Antibody Fv designs against a Pseudomonadota glutathione peroxidase

Target sequence: MNDITQLPPFPDRLSVDPRSPYYNAAVLEHDVGIKLDNKERINVEEYCISEGWIKVAAGKARDRKGNPMTIKVKGKVEPFYR

Starting heavy (HC) and light (LC) chains, each numbered sequentially: VH: EVQLQQSGAELVRAGSSVKMSCKASGYTFTDYDMNWVKQRPGQGLEWIGYIDPEDDDIKYNEKFKGKTTLTVDKSSSTAYMQLRSLTSEDSAVYFCARDLGEDYTQMFDYWGQGTTLTVSS VL: DIQMTQTTSSLSASLGDRVTISCRASQDIDKLVNWYQQKPDGTVKLLIYYNDISLSGVPSRFSGSGSGTDYSLTISNLEQEDIATYFCQQSFIDSTTFGGGTKLEIK

Folding the sequences together gives this model.
Amino acid sequence: MNDITQLPPFPDRLSVDPRSPYYNAAVLEHDVGIKLDNKERINVEEYCISEGWIKVAAGKARDRKGNPMTIKVKGKVEPFYR
Amino acid sequence: EVQLQQSGAELVRAGSSVKMSCKASGYTFTDYDMNWVKQRPGQGLEWIGYIDPEDDDIKYNEKFKGKTTLTVDKSSSTAYMQLRSLTSEDSAVYFCARDLGEDYTQMFDYWGQGTTLTVSS
Amino acid sequence: DIQMTQTTSSLSASLGDRVTISCRASQDIDKLVNWYQQKPDGTVKLLIYYNDISLSGVPSRFSGSGSGTDYSLTISNLEQEDIATYFCQQSFIDSTTFGGGTKLEIK
């Protein structure tokens, strides 16, 4: 952490999945937090500010194909650096 | 506005079959699972099953396998539920309900108004 | 299957009261509990999903909480429109199940 004054701007949409077109290594190398409707949420896998949602991993739950369940939660999205 | 409009009340004889409908509007029908829920007086809510309108992937509650057939018509954005071999135990209100997730969550954000089924002997 | 138990089948409260409706799962459901309101005319609406997330447009006086097997819905400052039956539901496994419901009346 050598240059805190050069934090990259948050994109409109960001995913932690390296295979996603919304993956952004420059942002994700920092400690990123997400607020939804002014409350911080954990386990966020993706957000979109303009569409107003986050996707969270739902713990140990699995979808009908055995993949980890994700839940799209609507609201006002505000990413931040810790 | 998302709406789920269900077909009208049914009075049918025991031993027969019935097919009820749930017409969706206000969203892309094929993006969300459609669920069906039974409510008998005093028995609360029972999940019947879901159908994915995109590829007709279906799962039934084991209690309703053999009783129930779920189908969709993509061109009319309508889901159908057929119940066969009707008995008085099938007398209930039946709801269609949309999964809130574009993938899958079993969290039902919009419900139809319900279809009352009365099975007579 | 996972059983969802609402031991209180009905309750009466006064306008302005705070009430708590309890729901117990037969196993740990990792906060995958949802709460529904059914009005006397039969209409059903989702209020709270994933334990504590309010659906858009739900009044802030509704809140959910809990963990493990024990969950609750709290309604503060009761209003006349809150006359309804409230159901919990687990969505932890494919075969989703509902609690038996708690009917709320305003005396």
């Amino acid at each position: 952490m050598n240059d805190i004054t050069q934090l990259p701007p948050f994109p409109d949409r960001l995913s932690v999945d390296p295979r996603s077109p919304y993956y952004n290594a420059a942002v994700l190398e920092h400690d990123v937090g997400i607020k939804l409707d002014n409350k911080e949420r954990i386990n966020v896998e993706e957000y979109c500010i303009s569409e107003g949602w986050i996707k969270v991993a739902a713990g140990k739950a699995r979808d009908r194909k055995g993949n980890p369940m994700t839940i799209k939660v609507k609201g006002k999205v505000e990413p931040f650096y810790r | 506005e998302v709406q789920l409009q269900q077909s009208g009340a049914e009075l049918v004889r025991a031993g027969s079959s019935v097919k009820m409908s749930c017409k969706a509007s206000g969203y892309t029908f094929t993006d969300y699972d459609m669920n069906w829920v039974k409510q008998r007086p005093g028995q609360g809510l029972e999940w019947i099953g879901y159908i994915d309108p995109e590829d007709d992937d279906i799962k039934y509650n084991e209690k309703f396998k053999g009783k129930t057939t779920l189908t969709v018509d993509k061109s009319s954005s309508t889901a159908y539920m057929q119940l066969r071999s009707l008995t008085s135990e099938d007398s209930a209100v039946y709801f269609c309900a949309r999964d809130l997730g574009e993938d899958y969550t079993q969290m039902f954000d919009y419900w139809g108004q319900g279809t009352t089924l009365t099975v007579s002997s | 299957d996972i059983q969802m138990t609402q031991t209180t089948s009905s309750l009466s409260a006064s306008l302005g009261d705070r009430v708590t409706i309890s729901c117990r799962a037969s196993q740990d459901i990792d906060k995958l509990v949802n709460w529904y309101q059914q009005k006397p005319d039969g209409t059903v609406k989702l209020l709270i999903y994933y334990n504590d997330i309010s659906l858009s447009g739900v009044p802030s006086r509704f809140s959910g909480s809990g963990s493990g097997t024990d969950y609750s819905l709290t309604i503060s400052n009761l209003e006349q429109e809150d006359i309804a039956t409230y159901f919990c539901q687990q969505s932890f496994i494919d075969s989703t199940t509902f609690g038996g419901g708690t009917k709320l009346e305003i005396k």

All structures and outcomes here were predicted by computer, not measured, and real binding may differ.

1. Changing HC threonine 105 to aspartate gave a much poorer predicted binder than the starting design, the first baseline. The CDR-H3 threonine had grazed target Met69 and Thr70, and the mutant could not be placed reliably. A charge was probably unwelcome beside the nonpolar methionine.

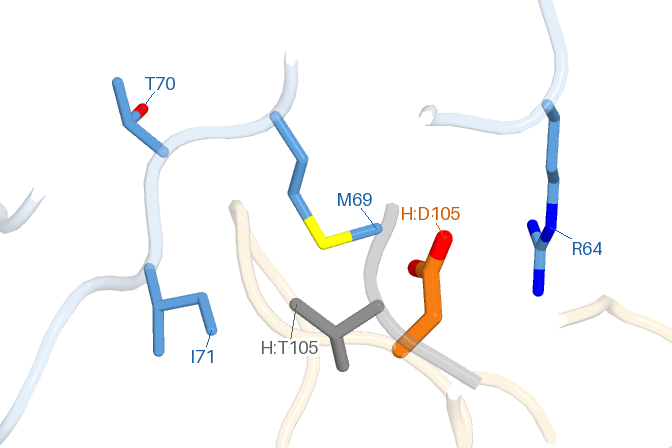
HC threonine 105 (gray) to aspartate (orange), with target Arg64, Met69, Thr70 and Ile71 (blue). Only one of the repeated predictions is pictured each time, with dashes for its possible hydrogen bonds; the discussion ignores those that don't recur across predictions.

2. With HC tyrosine 104 to tryptophan, LC tyrosine 50 to phenylalanine and LC isoleucine 53 to proline, computed binding fell sharply and no convincing complex emerged. HC Tyr104 had rested on target Asp63, LC Tyr50 on target Val56, Ala58 and Ile71, and LC Ile53 on target Arg41 and Val73. Tryptophan may have crowded the interface, or proline distorted CDR-L2.

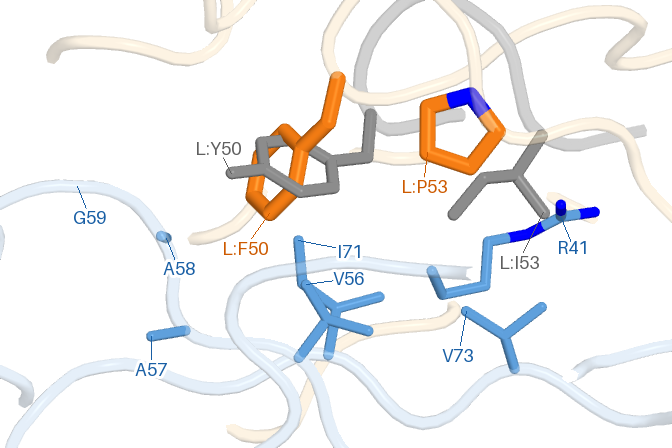
LC tyrosine 50 to phenylalanine and isoleucine 53 to proline, with target Arg41, Val56, Ala58, Ile71 and Val73.

3. LC aspartate 30 to asparagine, serine 91 to glutamate and phenylalanine 92 to tyrosine together scored below the baseline, with an uncertain pose. LC Asp30 had hydrogen-bonded to the backbone of target Lys60, LC Ser91 had brushed target Met69, and LC Phe92 had covered target Ala61. Another charge near the methionine was one possible cause.

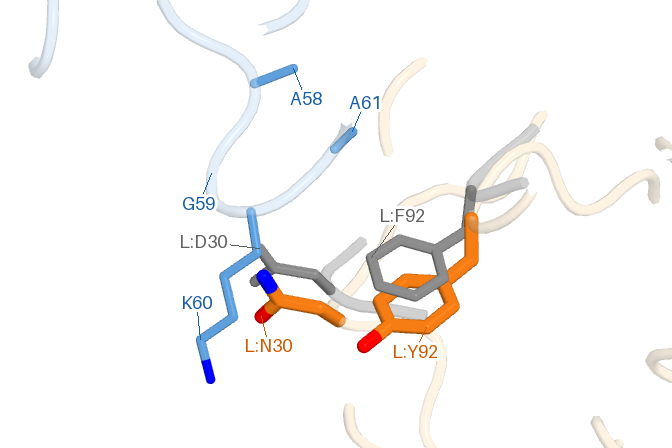
LC phenylalanine 92 to tyrosine and aspartate 30 to asparagine, overlaid on the baseline pose with target Lys60 and Ala61.

4. The mutant combining HC tyrosine 104 to glycine, LC aspartate 30 to glutamate and LC aspartate 94 to serine outperformed the baseline in silico and replaced it. The longer LC Glu30 kept the backbone bond to target Lys60 and also lay against that residue. LC Ser94 gave up faint contacts with target Asp63 and Arg64. Losing the ring that had rested on Asp63 perhaps let CDR-H3 settle, as HC Thr105 now packed against target Met69, although HC Asp103 came close to the like-charged Asp63.

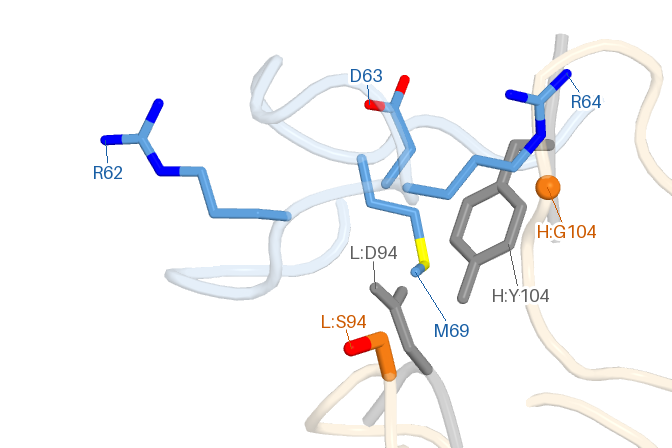
HC tyrosine 104 to glycine and LC aspartate 94 to serine, with target Asp63, Arg64 and Met69.

5. HC aspartate 33 to glutamate, HC glycine 104 to alanine and LC tyrosine 49 to valine sent computed binding far down, leaving no dependable pose. HC Asp33 had formed a salt bridge with target Arg64, HC Gly104 had skimmed the same loop, and the framework residue LC Tyr49 had leaned on target Ile71. A longer acid could have misaligned the bridge, or valine fallen short of the isoleucine.

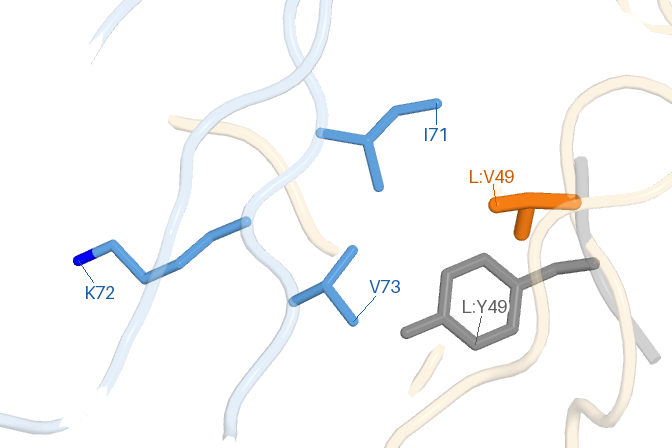
LC tyrosine 49 to valine, with target Ile71, Lys72 and Val73.

6. HC threonine 105 to tyrosine produced a better predicted binder, which became the baseline. The ring reached beyond target Met69 to Ile71, suggesting that covering this nonpolar patch helped. Hydrogen bonds also appeared from HC Tyr50 to target Arg64 and from HC Asp103 to target Thr70, along with a salt bridge from HC Glu102 to target Lys72.

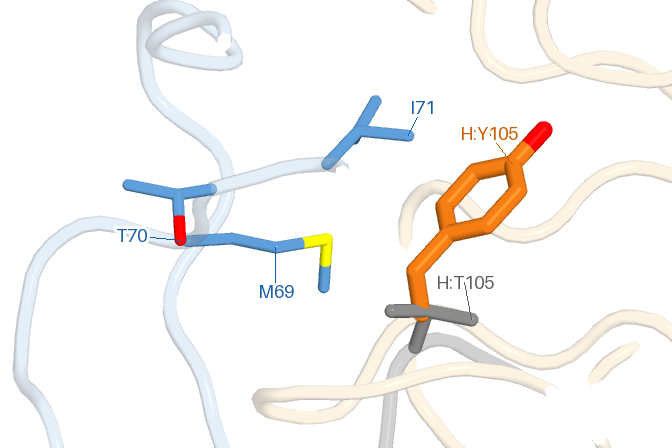
HC threonine 105 to tyrosine, with target Met69, Thr70 and Ile71.

7. A mutant carrying HC tyrosine 50 to valine, HC aspartate 103 to glutamate and LC phenylalanine 92 to glutamate scored far below the baseline. Each edit cost a contact. HC Val50 lost the packing and hydrogen bond to target Arg64, HC Glu103 lost the bond to target Thr70, and LC Glu92 only grazed target Lys60 and Ala61, which the ring had covered.

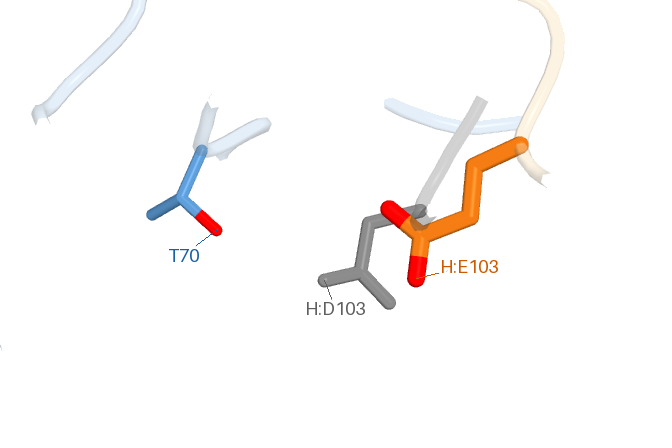
HC aspartate 103 to glutamate, with target Thr70.

8. Computed binding went up with HC glycine 101 to asparagine, HC tyrosine 105 to valine, LC leucine 55 to glutamate and LC phenylalanine 92 to tyrosine, and all were kept. The pose shifted. Where glycine had made no lasting contact, HC Asn101 hydrogen-bonded to the backbone of target Thr70 and Lys72, a plausible gain because amides pair well with exposed strand edges. HC Val105 held target Met69, while HC Met107 and LC Tyr49 took over Ile71. LC Tyr92 left target Lys60 and Ala61, and LC Glu55 stayed clear of the target.

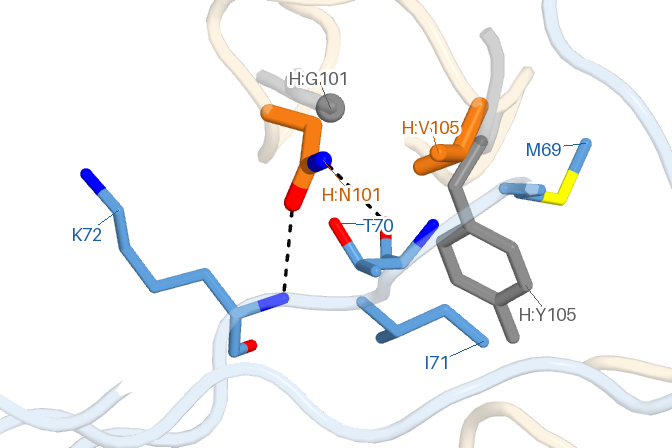
HC tyrosine 105 to valine and glycine 101 to asparagine, with target Met69, Thr70, Ile71 and Lys72.

9. HC methionine 34 to leucine, aspartate 57 to glutamate, aspartate 103 to asparagine and glycine 104 to alanine underperformed badly in silico, and the pose became unreliable. HC Asp57 had paired with target Arg64 and HC Asp103 had sat near target Asp63, while the other positions lacked steady contacts. Alanine at HC 104 had also featured in mutant 5, hinting that the loop needed glycine's flexibility.

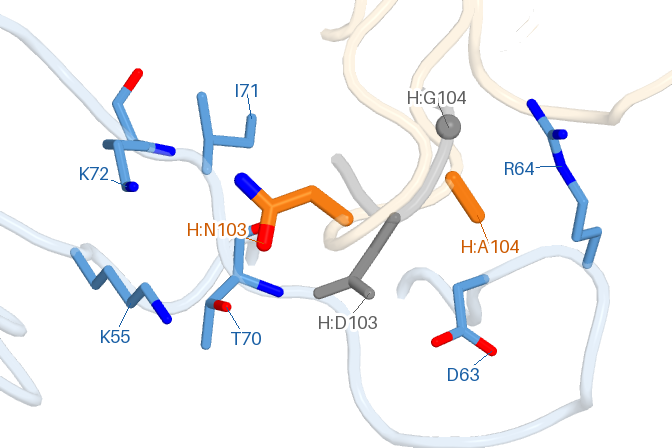
HC aspartate 103 to asparagine and glycine 104 to alanine, with target Asp63, Arg64 and Thr70.

10. HC tyrosine 50 to arginine, HC aspartate 57 to histidine and LC isoleucine 53 to valine made a poorer predicted binder. HC Arg50 traded a hydrogen bond to target Arg64 for a neighboring positive charge, and HC His57 lost the salt bridge to it. LC Val53 still met target Val73, so the altered charges seemed the likelier cause.

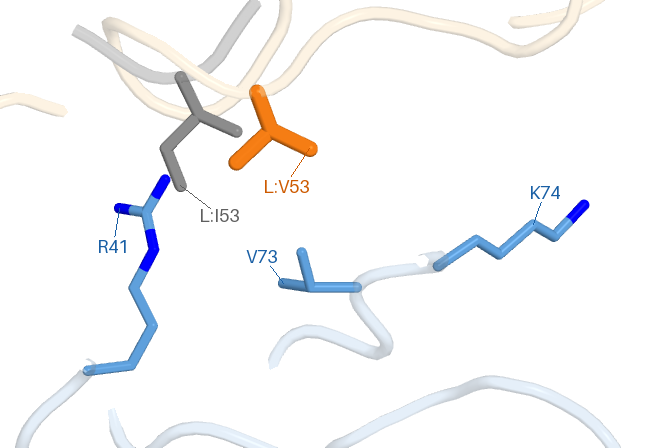
LC isoleucine 53 to valine, with target Arg41, Val73 and Lys74.

11. After HC glutamate 102 to aspartate, LC tyrosine 50 to proline and LC isoleucine 53 to glycine, computed binding dropped steeply. HC Asp102 paired with target Lys55 instead of Lys72. LC Pro50 kept target Ile71 but lost Ala58, and LC Gly53 hardly reached target Val73. The smaller CDR-L2 residues probably left the nonpolar strand face poorly covered.

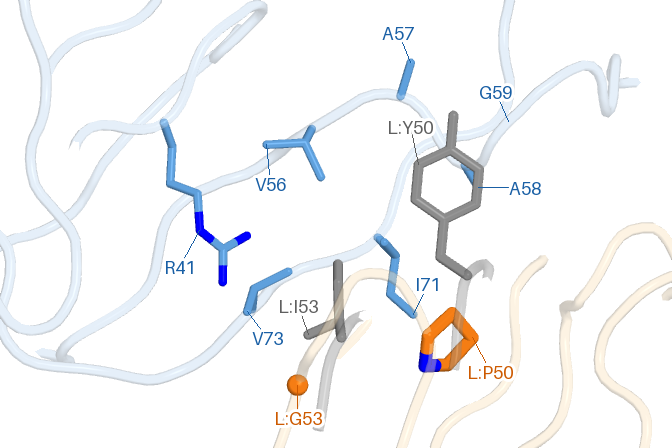
LC tyrosine 50 to proline and isoleucine 53 to glycine, with target Ala58, Ile71 and Val73.

12. HC aspartate 99 to asparagine, on its own, scored below the baseline. Neither side chain touched the target steadily, so the effect was presumably indirect. Despite new packing along target Ile71, Lys72 and Lys74, HC Asp33 lost its salt bridge to target Arg64, HC Tyr50 its packing there, and HC Asn101 its bond to target Thr70.

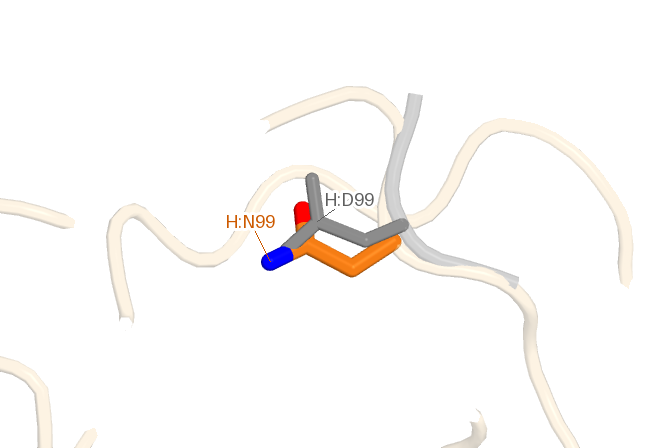
HC aspartate 99 to asparagine, with the baseline overlaid on the mutant's pose and no target residue near enough to draw.

13. HC aspartate 103 to asparagine, LC glutamate 30 to aspartate and LC tyrosine 50 to isoleucine yielded a far poorer predicted binder. The local contacts did not explain this. HC Asn103 removed the like-charge pairing with target Asp63 and made a backbone bond to Arg64, LC Asp30 bonded to the target Lys60 backbone, and LC Ile50 retained target Ala58 and Ile71. However, HC Asn101 and Glu102 both lost their bonds to target Lys72, which may have mattered more.

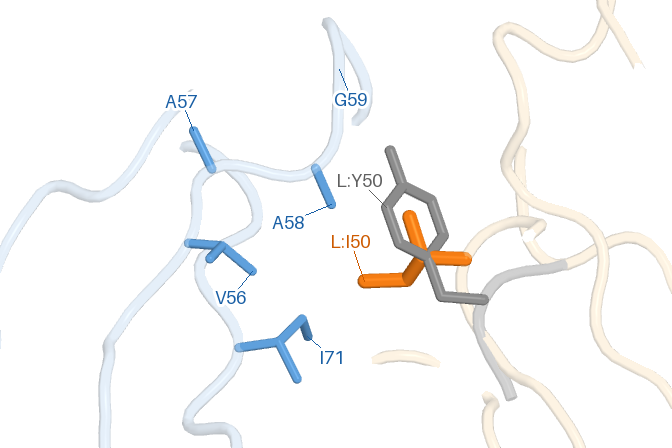
LC tyrosine 50 to isoleucine, with target Val56, Ala58 and Ile71.

14. Together, HC aspartate 56 to glycine, aspartate 99 to asparagine and aspartate 109 to glycine scored above the baseline and were carried forward. None of these positions contacted the target steadily, before or after. HC Asn101 lost its bond to target Thr70 but packed against Lys72, LC Glu30 settled on target Gly59 and Lys60, and HC Asp103 moved away from target Asp63. The HC Glu102 salt bridge to Lys72 was lost. Since HC Asn99 alone had lowered computed binding, the gain seemed to require one or both glycines, perhaps through loop shape or reduced negative charge.

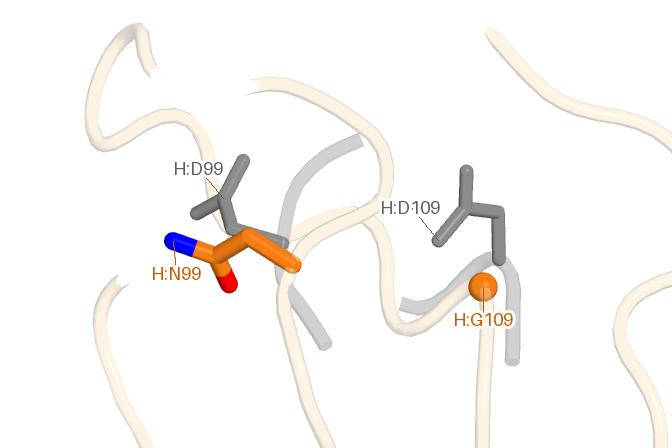
HC aspartate 109 to glycine and aspartate 99 to asparagine, with no target residue near enough to draw.

15. LC tyrosine 50 to phenylalanine left computed binding about level, and the baseline was retained. Both rings lay against target Val56 and Ile71, suggesting that the hydroxyl contributed little.

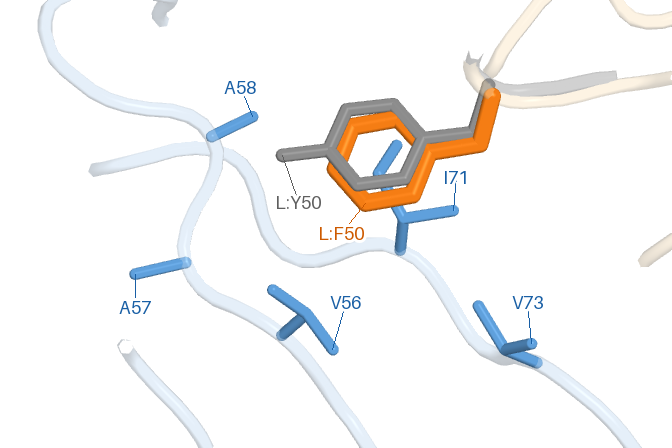
LC tyrosine 50 to phenylalanine, with target Val56 and Ile71.

Mutant 14 was the best overall, a far better predicted binder than the start, although its interface was modelled with only moderate confidence.

Final sequence: VH: EVQLQQSGAELVRAGSSVKMSCKASGYTFTDYDMNWVKQRPGQGLEWIGYIDPEDGDIKYNEKFKGKTTLTVDKSSSTAYMQLRSLTSEDSAVYFCARNLNEDGVQMFGYWGQGTTLTVSS VL: DIQMTQTTSSLSASLGDRVTISCRASQDIEKLVNWYQQKPDGTVKLLIYYNDISESGVPSRFSGSGSGTDYSLTISNLEQEDIATYFCQQSYISSTTFGGGTKLEIK

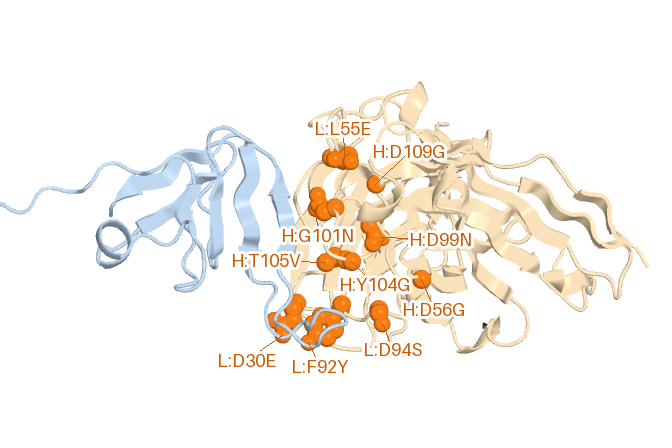
The final complex, with the target pale blue, the binder pale orange and side chains that differ from the start as orange spheres.

The predictions favored nonpolar cover for target Val56, Met69, Ile71 and Val73. This came from aromatic rings at LC 49 and 50, LC Leu32 and Ile53, HC Met107, and valine or tyrosine at HC 105. Around that patch they favored acids facing the target's basic residues: HC Asp33 and Asp52, supported by HC Tyr50, at Arg64, and LC Asp52 at Lys39 and Arg41. The best design also bonded to the target backbone through HC Asn101 at Lys72, LC Glu30 at Lys60 and LC Tyr49 at Lys74, with glycine at HC 104 and a ring at LC 92 against target Ala61.

The predictions disfavored an acid at HC 105 and, less certainly because these edits came in groups, a positive charge beside target Arg64, loss of the HC 50 ring, and proline or glycine at the CDR-L2 contact positions.